Biochemist: The target is 3-hydroxyacyl-[acyl-carrier-protein] dehydratase from Sphingobacterium: MVLADFYTIHNSQVREDGKYLMEIGIHPDHPIFNGHFPGRPVTPGVCMLQIIKNITEDLLRTKLRMRSAKNIRFYAIIDPSVHSMLTLELAVQETETIQIKANCSFDDTLALKMELNFCRTYPVV

The starting binder is a nanobody: QVQLQESGGGLVQAGGSLRLSCAVSGITVEDAFMYWYRQAPGKQRELVAIIIVDDFTFYADSAKGRFTISRDNTKNTVYLQMDNLKPEDTAVYYCNAIGDSGNYWGQGTQVTVSS

Here is the predicted structure of the unmutated complex.
């Protein structure tokens, strides 16, 4: 699983409205944060996309291929050296495809929103 | 050890095109998040383009419609096709790889667009 050593899921629950809430710890000492040219990382947004894909695959017990990512909004920098615990809220809708609306926050600060669309891959058959 | 080597930079007139290459060894580009960044003199490094697992791509607004990121998994190489270049595209362009084993950077290639 891509990025398996990057994060830990500490808690997960399903809300009464059917949304999933998860507490995720990002490992600030992970080698992925080492770089030859220090600068503003864009890595957390793409890493969060992969984390959401991994979580969705686990929730649905199937492999997924991403079809689209829309309405990506970055509201705050996710710096795991300062804030390593994130709250992820996922609204999952299954039709012919799998639509995800995701919000990521820390300390009640909204950091990221995105809408993802996946399709199932073989080996569901 | 992981190595990223950029090439294809140079001097080009405005409106021209360049294709940058990033040859990768030590990791498989198919399994990694591959990025192009650029840094102009006196400016902060900024994202240009991303290609992730499943070949899904993202572009910065300044690159959208003019630049195309792609990869050739058989050559373990990532490309940035840059069309309709402008003087403001002048920068050092960096390849970046993020995978399970770490975050790796190339040394950069200079792109200079003359007006």
């Amino acid at each position: 699983m891509v990025l398996a050593d990057f994060y830990t899921i500490h808690n997960s629950q399903v809300r009464e409205d059917g949304k999933y809430l998860m507490e995720i710890g990002i490992h600030p000492d992970h080698p992925i944060f080492n770089g030859h040219f220090p600068g503003r990382p864009v890595t957390p947004g793409v890493c969060m996309l992969q984390i959401i894909k991994n979580i969705t695959e686990d929730l649905l017990r199937t492999k997924l291929r991403m079809r689209s990512a829309k309405n990506i909004r970055f509201y705050a920098i996710i710096d795991p050296s300062v804030h390593s615990m994130l709250t992820l809220e996922l609204a999952v809708q299954e039709t012919e495809t799998i639509q995800i609306k995701a919000n990521c926050s820390f300390d009640d600060t909204l950091a990221l929103k995105m809408e993802l669309n996946f399709c199932r891959t073989y080996p569901v058959v | 050890q992981v190595q990223l080597q950029e090439s294809g930079g140079g001097l080009v007139q405005a409106g021209g095109s360049l294709r940058l290459s990033c040859a990768v060894s030590g990791i498989t580009v198919e399994d990694a998040f591959m990025y192009w960044y650029r840094q102009a003199p006196g400016k902060q490094r900024e994202l240009v383009a991303i290609i992730i697992v499943d070949d899904f791509t993202f572009y910065a607004d300044s690159a959208k419609g003019r630049f195309t990121i792609s990869r050739d998994n058989t050559k373990n190489t990532v490309y940035l096709q840059m069309d309709n270049l402008k003087p403001e595209d002048t920068a050092v362009y960096y390849c970046n790889a993020i995978g399970d084993s770490g975050n790796y950077w190339g040394q950069g290639t200079q792109v200079t667009v003359s007006s």

How does it sit?

Structural biologist: Every structure and outcome here is a computed prediction, not a laboratory measurement. Numbering runs sequentially along each chain, without an antibody scheme. In CDR1, F33 and Y35 cover target V46. CDR2 lies along the target strand from R65 to A69, using I52, D54, F56 and F58. In CDR3, I98 and N103 meet target I32, while D100 hydrogen-bonds to the backbone of target L3.

Biochemist: What is the expected outcome of G99D?

Structural biologist: Probably improved binding, so it becomes the current lead. This CDR3 glycine has no stable contact, whereas aspartate grazes target L3, H30 and P31. Such light contacts explain little; replacing a flexible glycine may steady the loop.

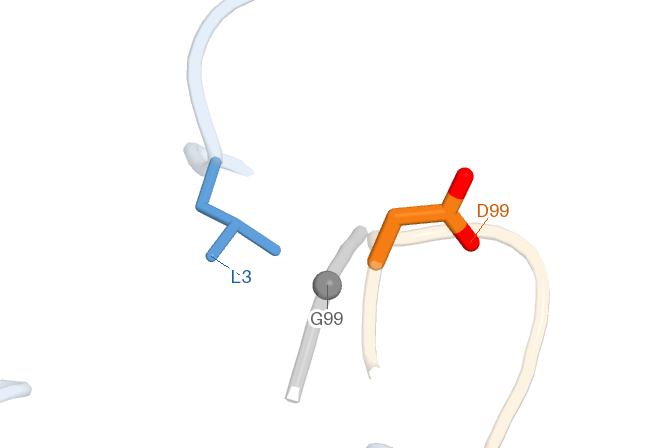
G99D near target L3, with the old side chain gray, the new one orange and target residues blue. Dashes in these pictures mark polar contacts in a single prediction; the text follows the consensus of the predictions, so the two can differ.

Biochemist: Is the mutant with D31Y and N103W worse than the current lead?

Structural biologist: Yes, it is predicted to be worse. In CDR1, tyrosine loses the aspartate's faint contact with target L3. N103 only brushes target P31 and N34 in the current lead, while tryptophan rests against I32, G35 and H36. Elsewhere, contacts rearrange, and binder F33 leaves target I32. The bulky ring may disturb its neighbours, but either change could be responsible.

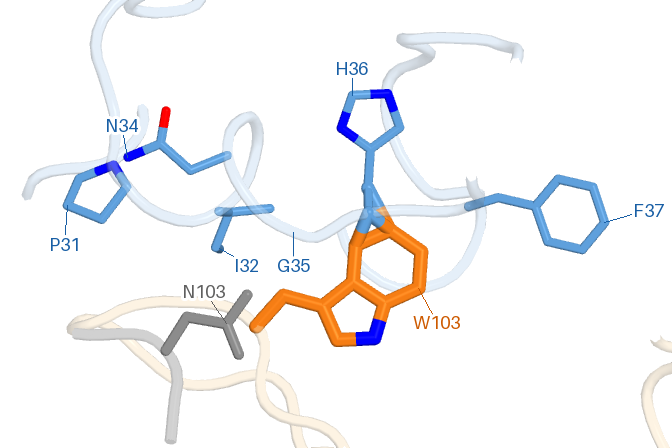
N103W beside target I32, G35 and H36.

Biochemist: Is F56L a gain or a loss?

Structural biologist: Seemingly neither; predicted binding is about the same, so the current lead stays. In CDR2, leucine keeps the ring's contacts with target M66 and S68 but loses A69, which binder F58 picks up. An aromatic ring appears dispensable here.

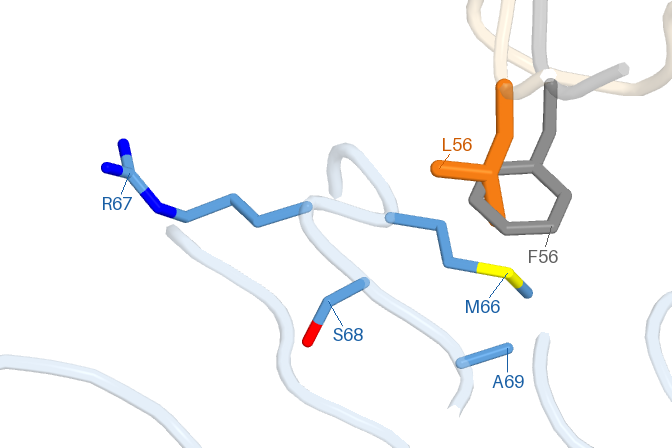
F56L along target M66, R67, S68 and A69.

Biochemist: Is F56L together with N103S bad news?

Structural biologist: No, the prediction is good news, and both join G99D in the current lead. The pose shifts: leucine lies along target M66, R67 and S68, and serine nestles against target I32 and G35, replacing asparagine's glancing contacts. Binder Y35 and I50 gain target V46. Since F56L alone is neutral, serine seems to make the difference, perhaps by fitting this surface more closely.

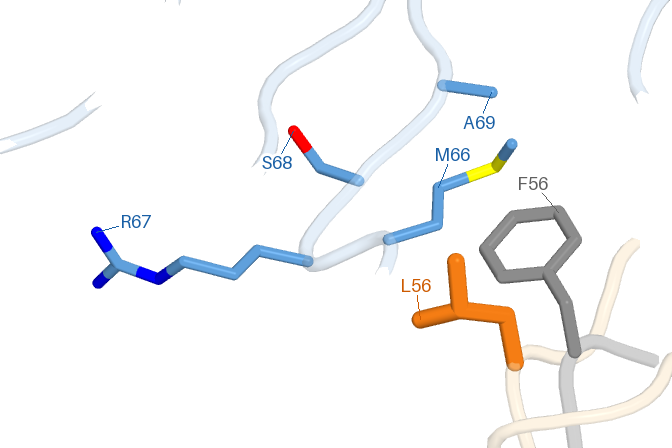
F56L against the target strand from M66 to A69.

Biochemist: What should we expect from L56V with S101R?

Structural biologist: Probably diminished binding. Valine reaches the same strand residues as leucine, though binder F58 loses target A69. In CDR3, serine skims target P31 and arginine merely skims P31 and I32, adding a charge with no evident partner. Their effects cannot be separated.

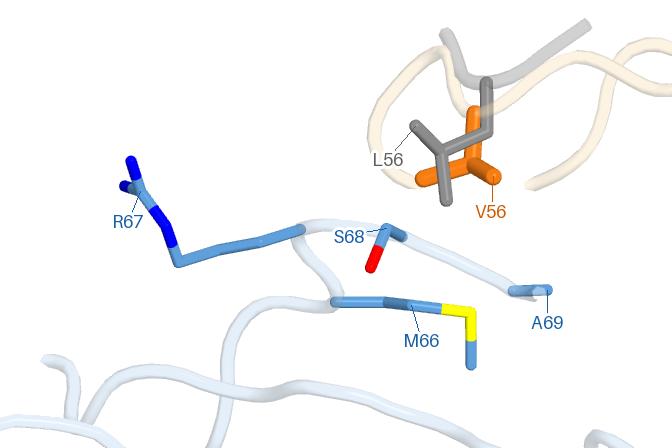
L56V beside target M66, R67, S68 and A69.

Biochemist: Does the mutant with L56Q and S103V bind worse than the current lead?

Structural biologist: Yes, far worse in the prediction, with no reliable pose to inspect. Glutamine puts a polar amide where leucine meets target M66, and valine adds a branch beside target I32 and G35. Either might spoil the fit.

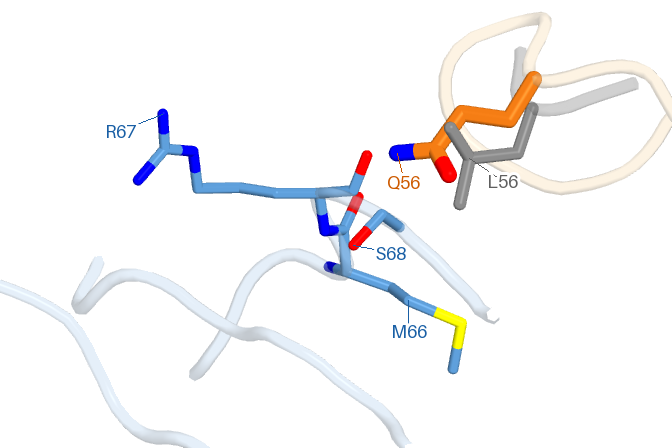
L56Q laid onto the earlier design's pose, beside target M66, R67 and S68.

Biochemist: Do D31S and D54Q amount to a gain or a loss?

Structural biologist: A large predicted loss. Binder D31 only brushes target M1, but D54 in CDR2 forms a salt bridge with target K53, leans on R65 and hydrogen-bonds to the M66 backbone. Glutamine is longer and uncharged, making it the likelier culprit, although the changes come together and the mutant cannot be placed with confidence.

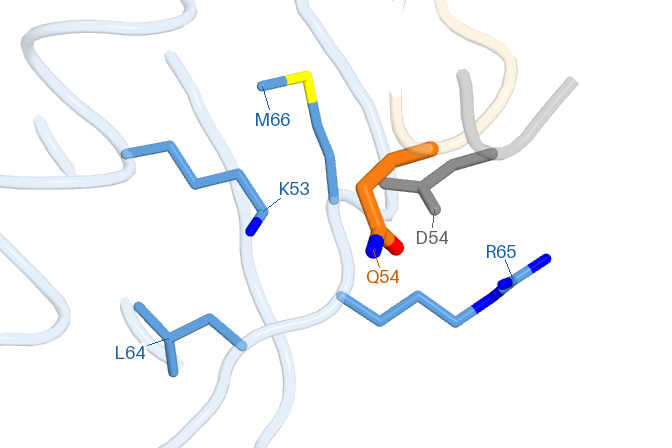
D54Q near target K53, R65 and M66.

Biochemist: Is F33G bad news for binding?

Structural biologist: Yes, very bad news, as modelled. This CDR1 ring rests on target M1, V46 and Q50. Glycine removes that broad nonpolar surface and may also loosen the loop, and no convincing pose remains.

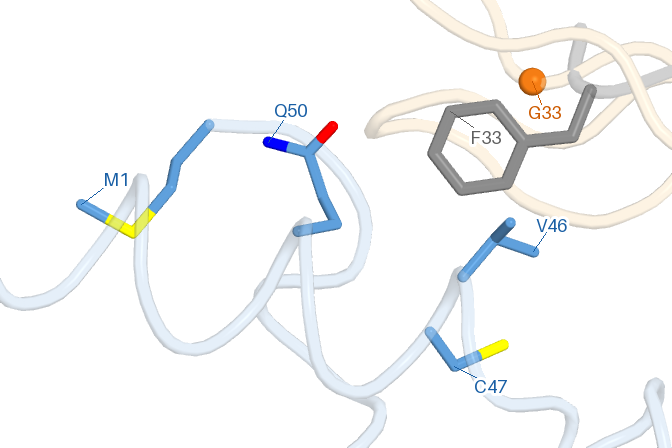
F33G facing target M1, V46, C47 and Q50.

Biochemist: What is the expected outcome of S103Q?

Structural biologist: Probably much weaker binding. Glutamine still meets target G35, but trades serine's packing on I32 for a hydrogen bond to its backbone. Binder I98 loses target H36, binder W105 loses target F37, and binder D100 loses its bond to target V2. The longer side chain seems to gain one bond at its neighbours' expense.

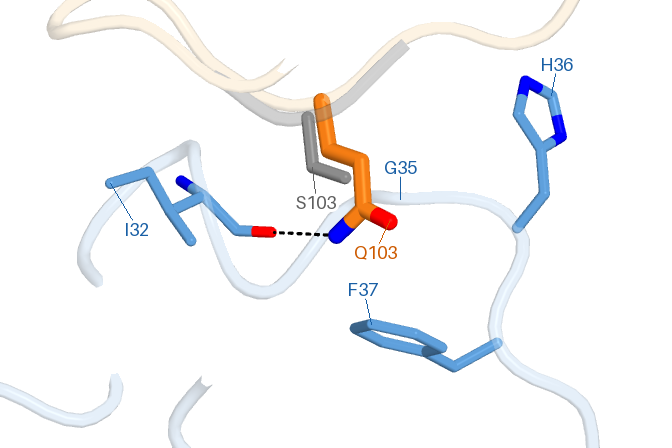
S103Q beside target I32, G35, H36 and F37.

Biochemist: Is the mutant with F33L and S103A worse than the current lead?

Structural biologist: Yes, it is predicted to be far worse. Leucine keeps target V46 but misses M1 and Q50, while alanine keeps target G35 but misses I32. Binder D100 also loses target M1 and V2. Both smaller side chains cover less, so both may contribute.

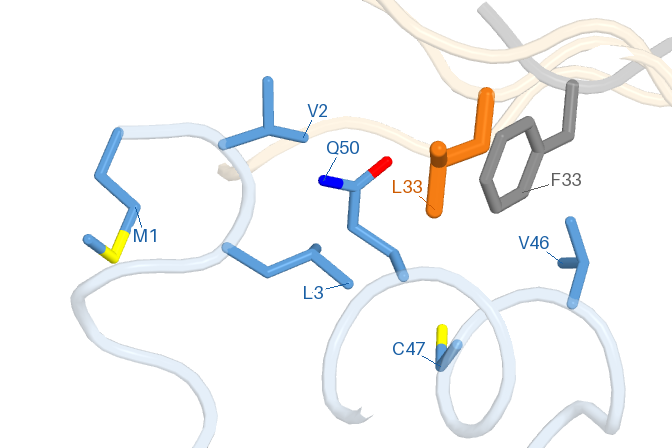
F33L near target M1, V46 and Q50.

Biochemist: Would you call L56M a gain or a loss?

Structural biologist: Seemingly a loss in predicted binding. Methionine meets target M66, R67 and S68 just as leucine does, so the contacts don't explain it. Its more flexible chain might cost more to hold still.

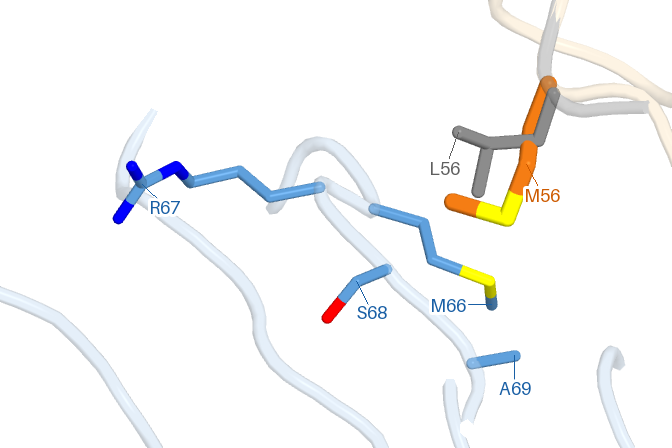
L56M along target M66, R67, S68 and A69.

Biochemist: Is G102A with S103N bad news?

Structural biologist: Yes, computed binding falls sharply. In CDR3, alanine turns glycine's light touch on target P31 into firm contact. Asparagine keeps target I32 and G35 and adds a hydrogen bond to the I32 backbone, while binder I98 loses target H36. The extra contacts may come with loop strain from either change.

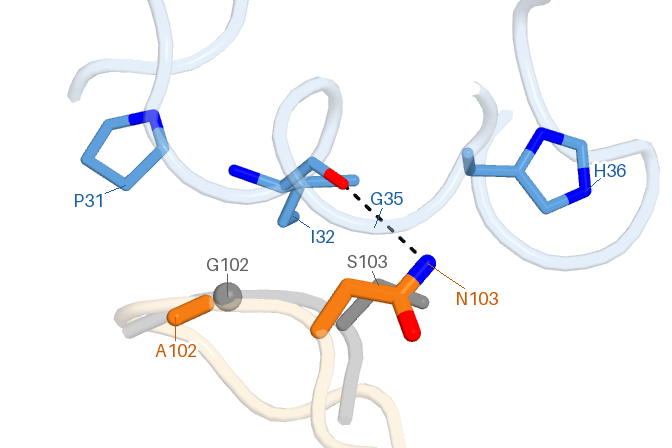
G102A and S103N beside target P31, I32, G35 and H36.

Biochemist: What is expected of D54S?

Structural biologist: Probably greatly diminished binding, with no dependable pose. Serine cannot replace aspartate's salt bridge to target K53, and may be too short to reach the M66 backbone. This single change suggests that the carboxylate matters beside the positive target residues K53 and R65.

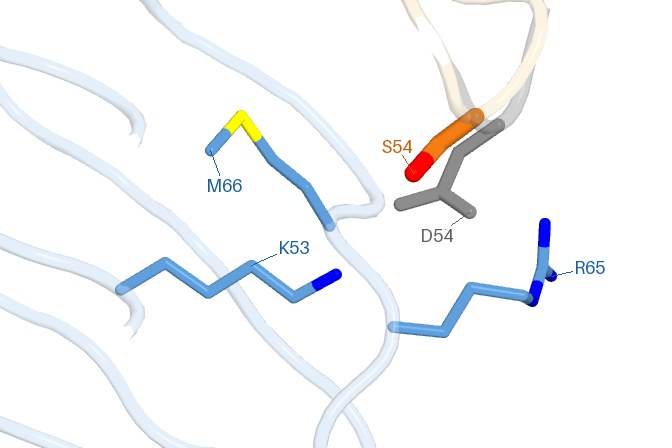
D54S laid onto the earlier design's pose, near target K53, R65 and M66.

Biochemist: Is the L56H mutant worse than the current lead?

Structural biologist: Yes, worse as modelled. Histidine keeps target M66 and hydrogen-bonds to the R67 backbone, but gives up leucine's packing on R67 and S68. Binder D54 also loses its salt bridge to target K53 and its contact with R65, which may outweigh the new bond.

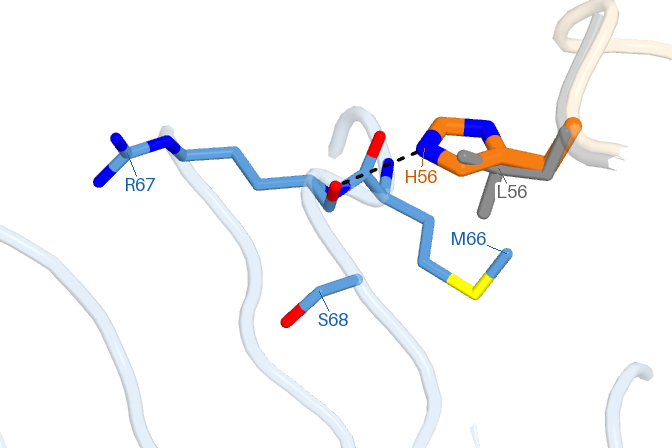
L56H against target M66, R67 and S68.

Biochemist: Is I50L with F58E a gain or a loss?

Structural biologist: Seemingly a heavy loss, with no trustworthy pose predicted. In the current lead's CDR2, I50 touches target V46, and F58 covers target A69 and I72. A charge is probably ill suited to that nonpolar patch, though leucine's different branching could also matter.

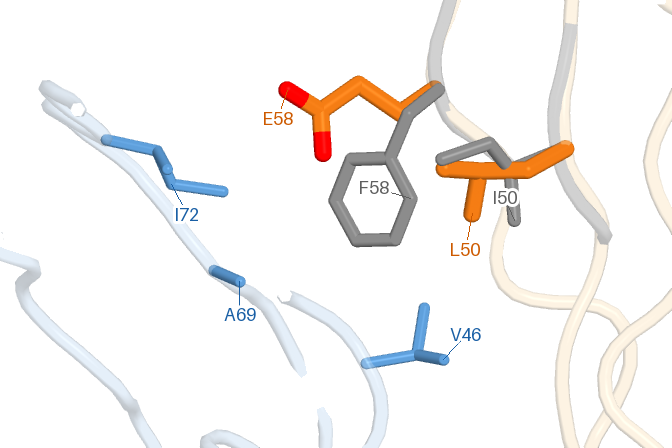
I50L and F58E laid onto the earlier design's pose, near target V46, A69 and I72.

Biochemist: Are L56P and N96R bad news together?

Structural biologist: Yes, predicted binding is far poorer, and the placement is uncertain. Proline constrains the backbone where leucine follows the target strand. Arginine adds bulk and charge at the base of CDR3, where asparagine just grazes target H36. Either could be disruptive.

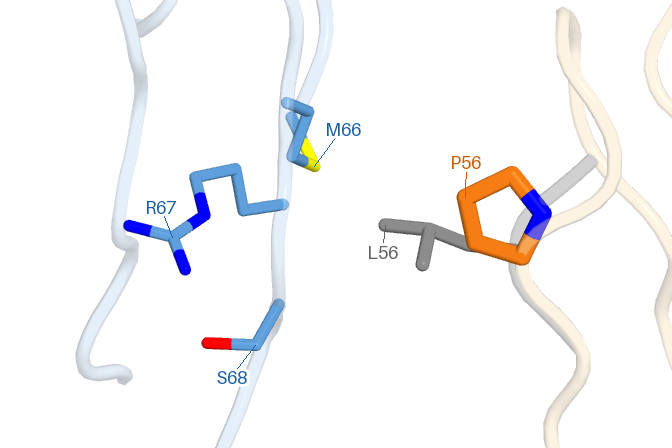
L56P laid onto the earlier design's pose, beside target M66, R67 and S68.

Biochemist: What is the expected outcome of F33I with D99Y?

Structural biologist: Probably much weaker binding, without a credible pose. Isoleucine may not span target M1, V46 and Q50 as the ring does. Tyrosine may crowd a spot where aspartate lightly touches target M1 and I32. The blame cannot be divided.

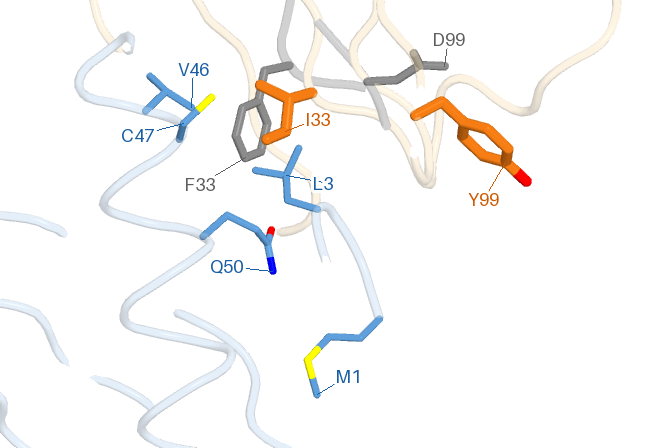
F33I and D99Y near target M1, L3, V46 and Q50.

Biochemist: Is the mutant with V53P and N96T worse than the current lead?

Structural biologist: No, it is predicted to be better, and both changes are kept. V53 in CDR2 brushes target Q50 and N96 brushes target H36, whereas neither replacement makes a lasting contact. Binder D54 gains packing on target M66, and binder I98 loses target H36. Proline may help hold D54 in position, but threonine could equally contribute.

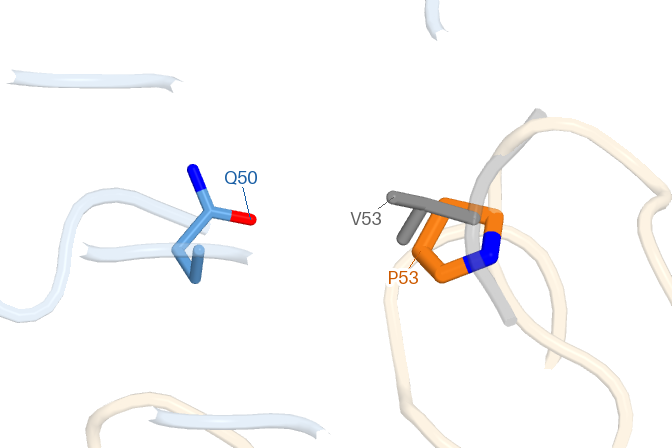
V53P near target Q50.

Biochemist: Is I98L with S103N a gain or a loss?

Structural biologist: A large loss, by the prediction. Both CDR3 positions keep target I32, but leucine loses target P44 and asparagine loses target G35. Binder D100 gains packing on target L3 while losing M1 and its bond to V2. Either change may reseat the loop.

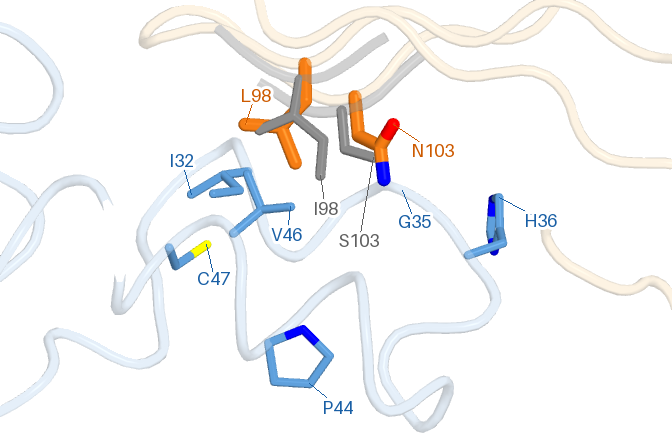
I98L and S103N near target I32, G35 and P44.

Biochemist: Which design is best overall?

Structural biologist: The one carrying V53P, F56L, N96T, G99D and N103S, which has a confidently modelled interface and is predicted to bind far better than the start: QVQLQESGGGLVQAGGSLRLSCAVSGITVEDAFMYWYRQAPGKQRELVAIIIPDDLTFYADSAKGRFTISRDNTKNTVYLQMDNLKPEDTAVYYCTAIDDSGSYWGQGTQVTVSS

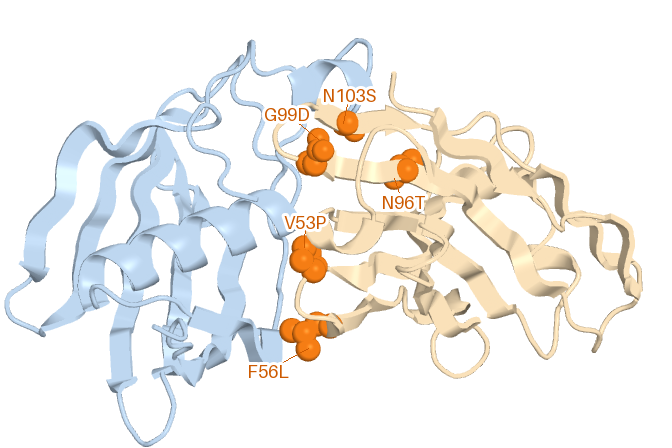
The final complex, with the target pale blue, the binder pale orange and side chains that differ from the start as orange spheres.

Biochemist: What does this target want from a binder?

Structural biologist: The predictions favor phenylalanine at binder position 33 over target V46 and Q50, aspartate at 54 beside target K53 and R65, and a small serine at 103 against target I32 and G35. Single changes support each of these. At 56, along the target strand, leucine does better than methionine or histidine and matches phenylalanine where they are compared.

They also favor keeping the binder's nonpolar I50, F58 and I98, though that evidence comes from paired changes. Binder D55 adds a salt bridge to target R65, and binder D100 and W105 hydrogen-bond to the target backbone. Binder D99 and the P53 and T96 pair seem to help indirectly, perhaps through loop shape.

Avoid shrinking 33, removing the charge at 54 or enlarging 103, and be wary of a new hydrogen bond that costs the neighbouring residues their contacts.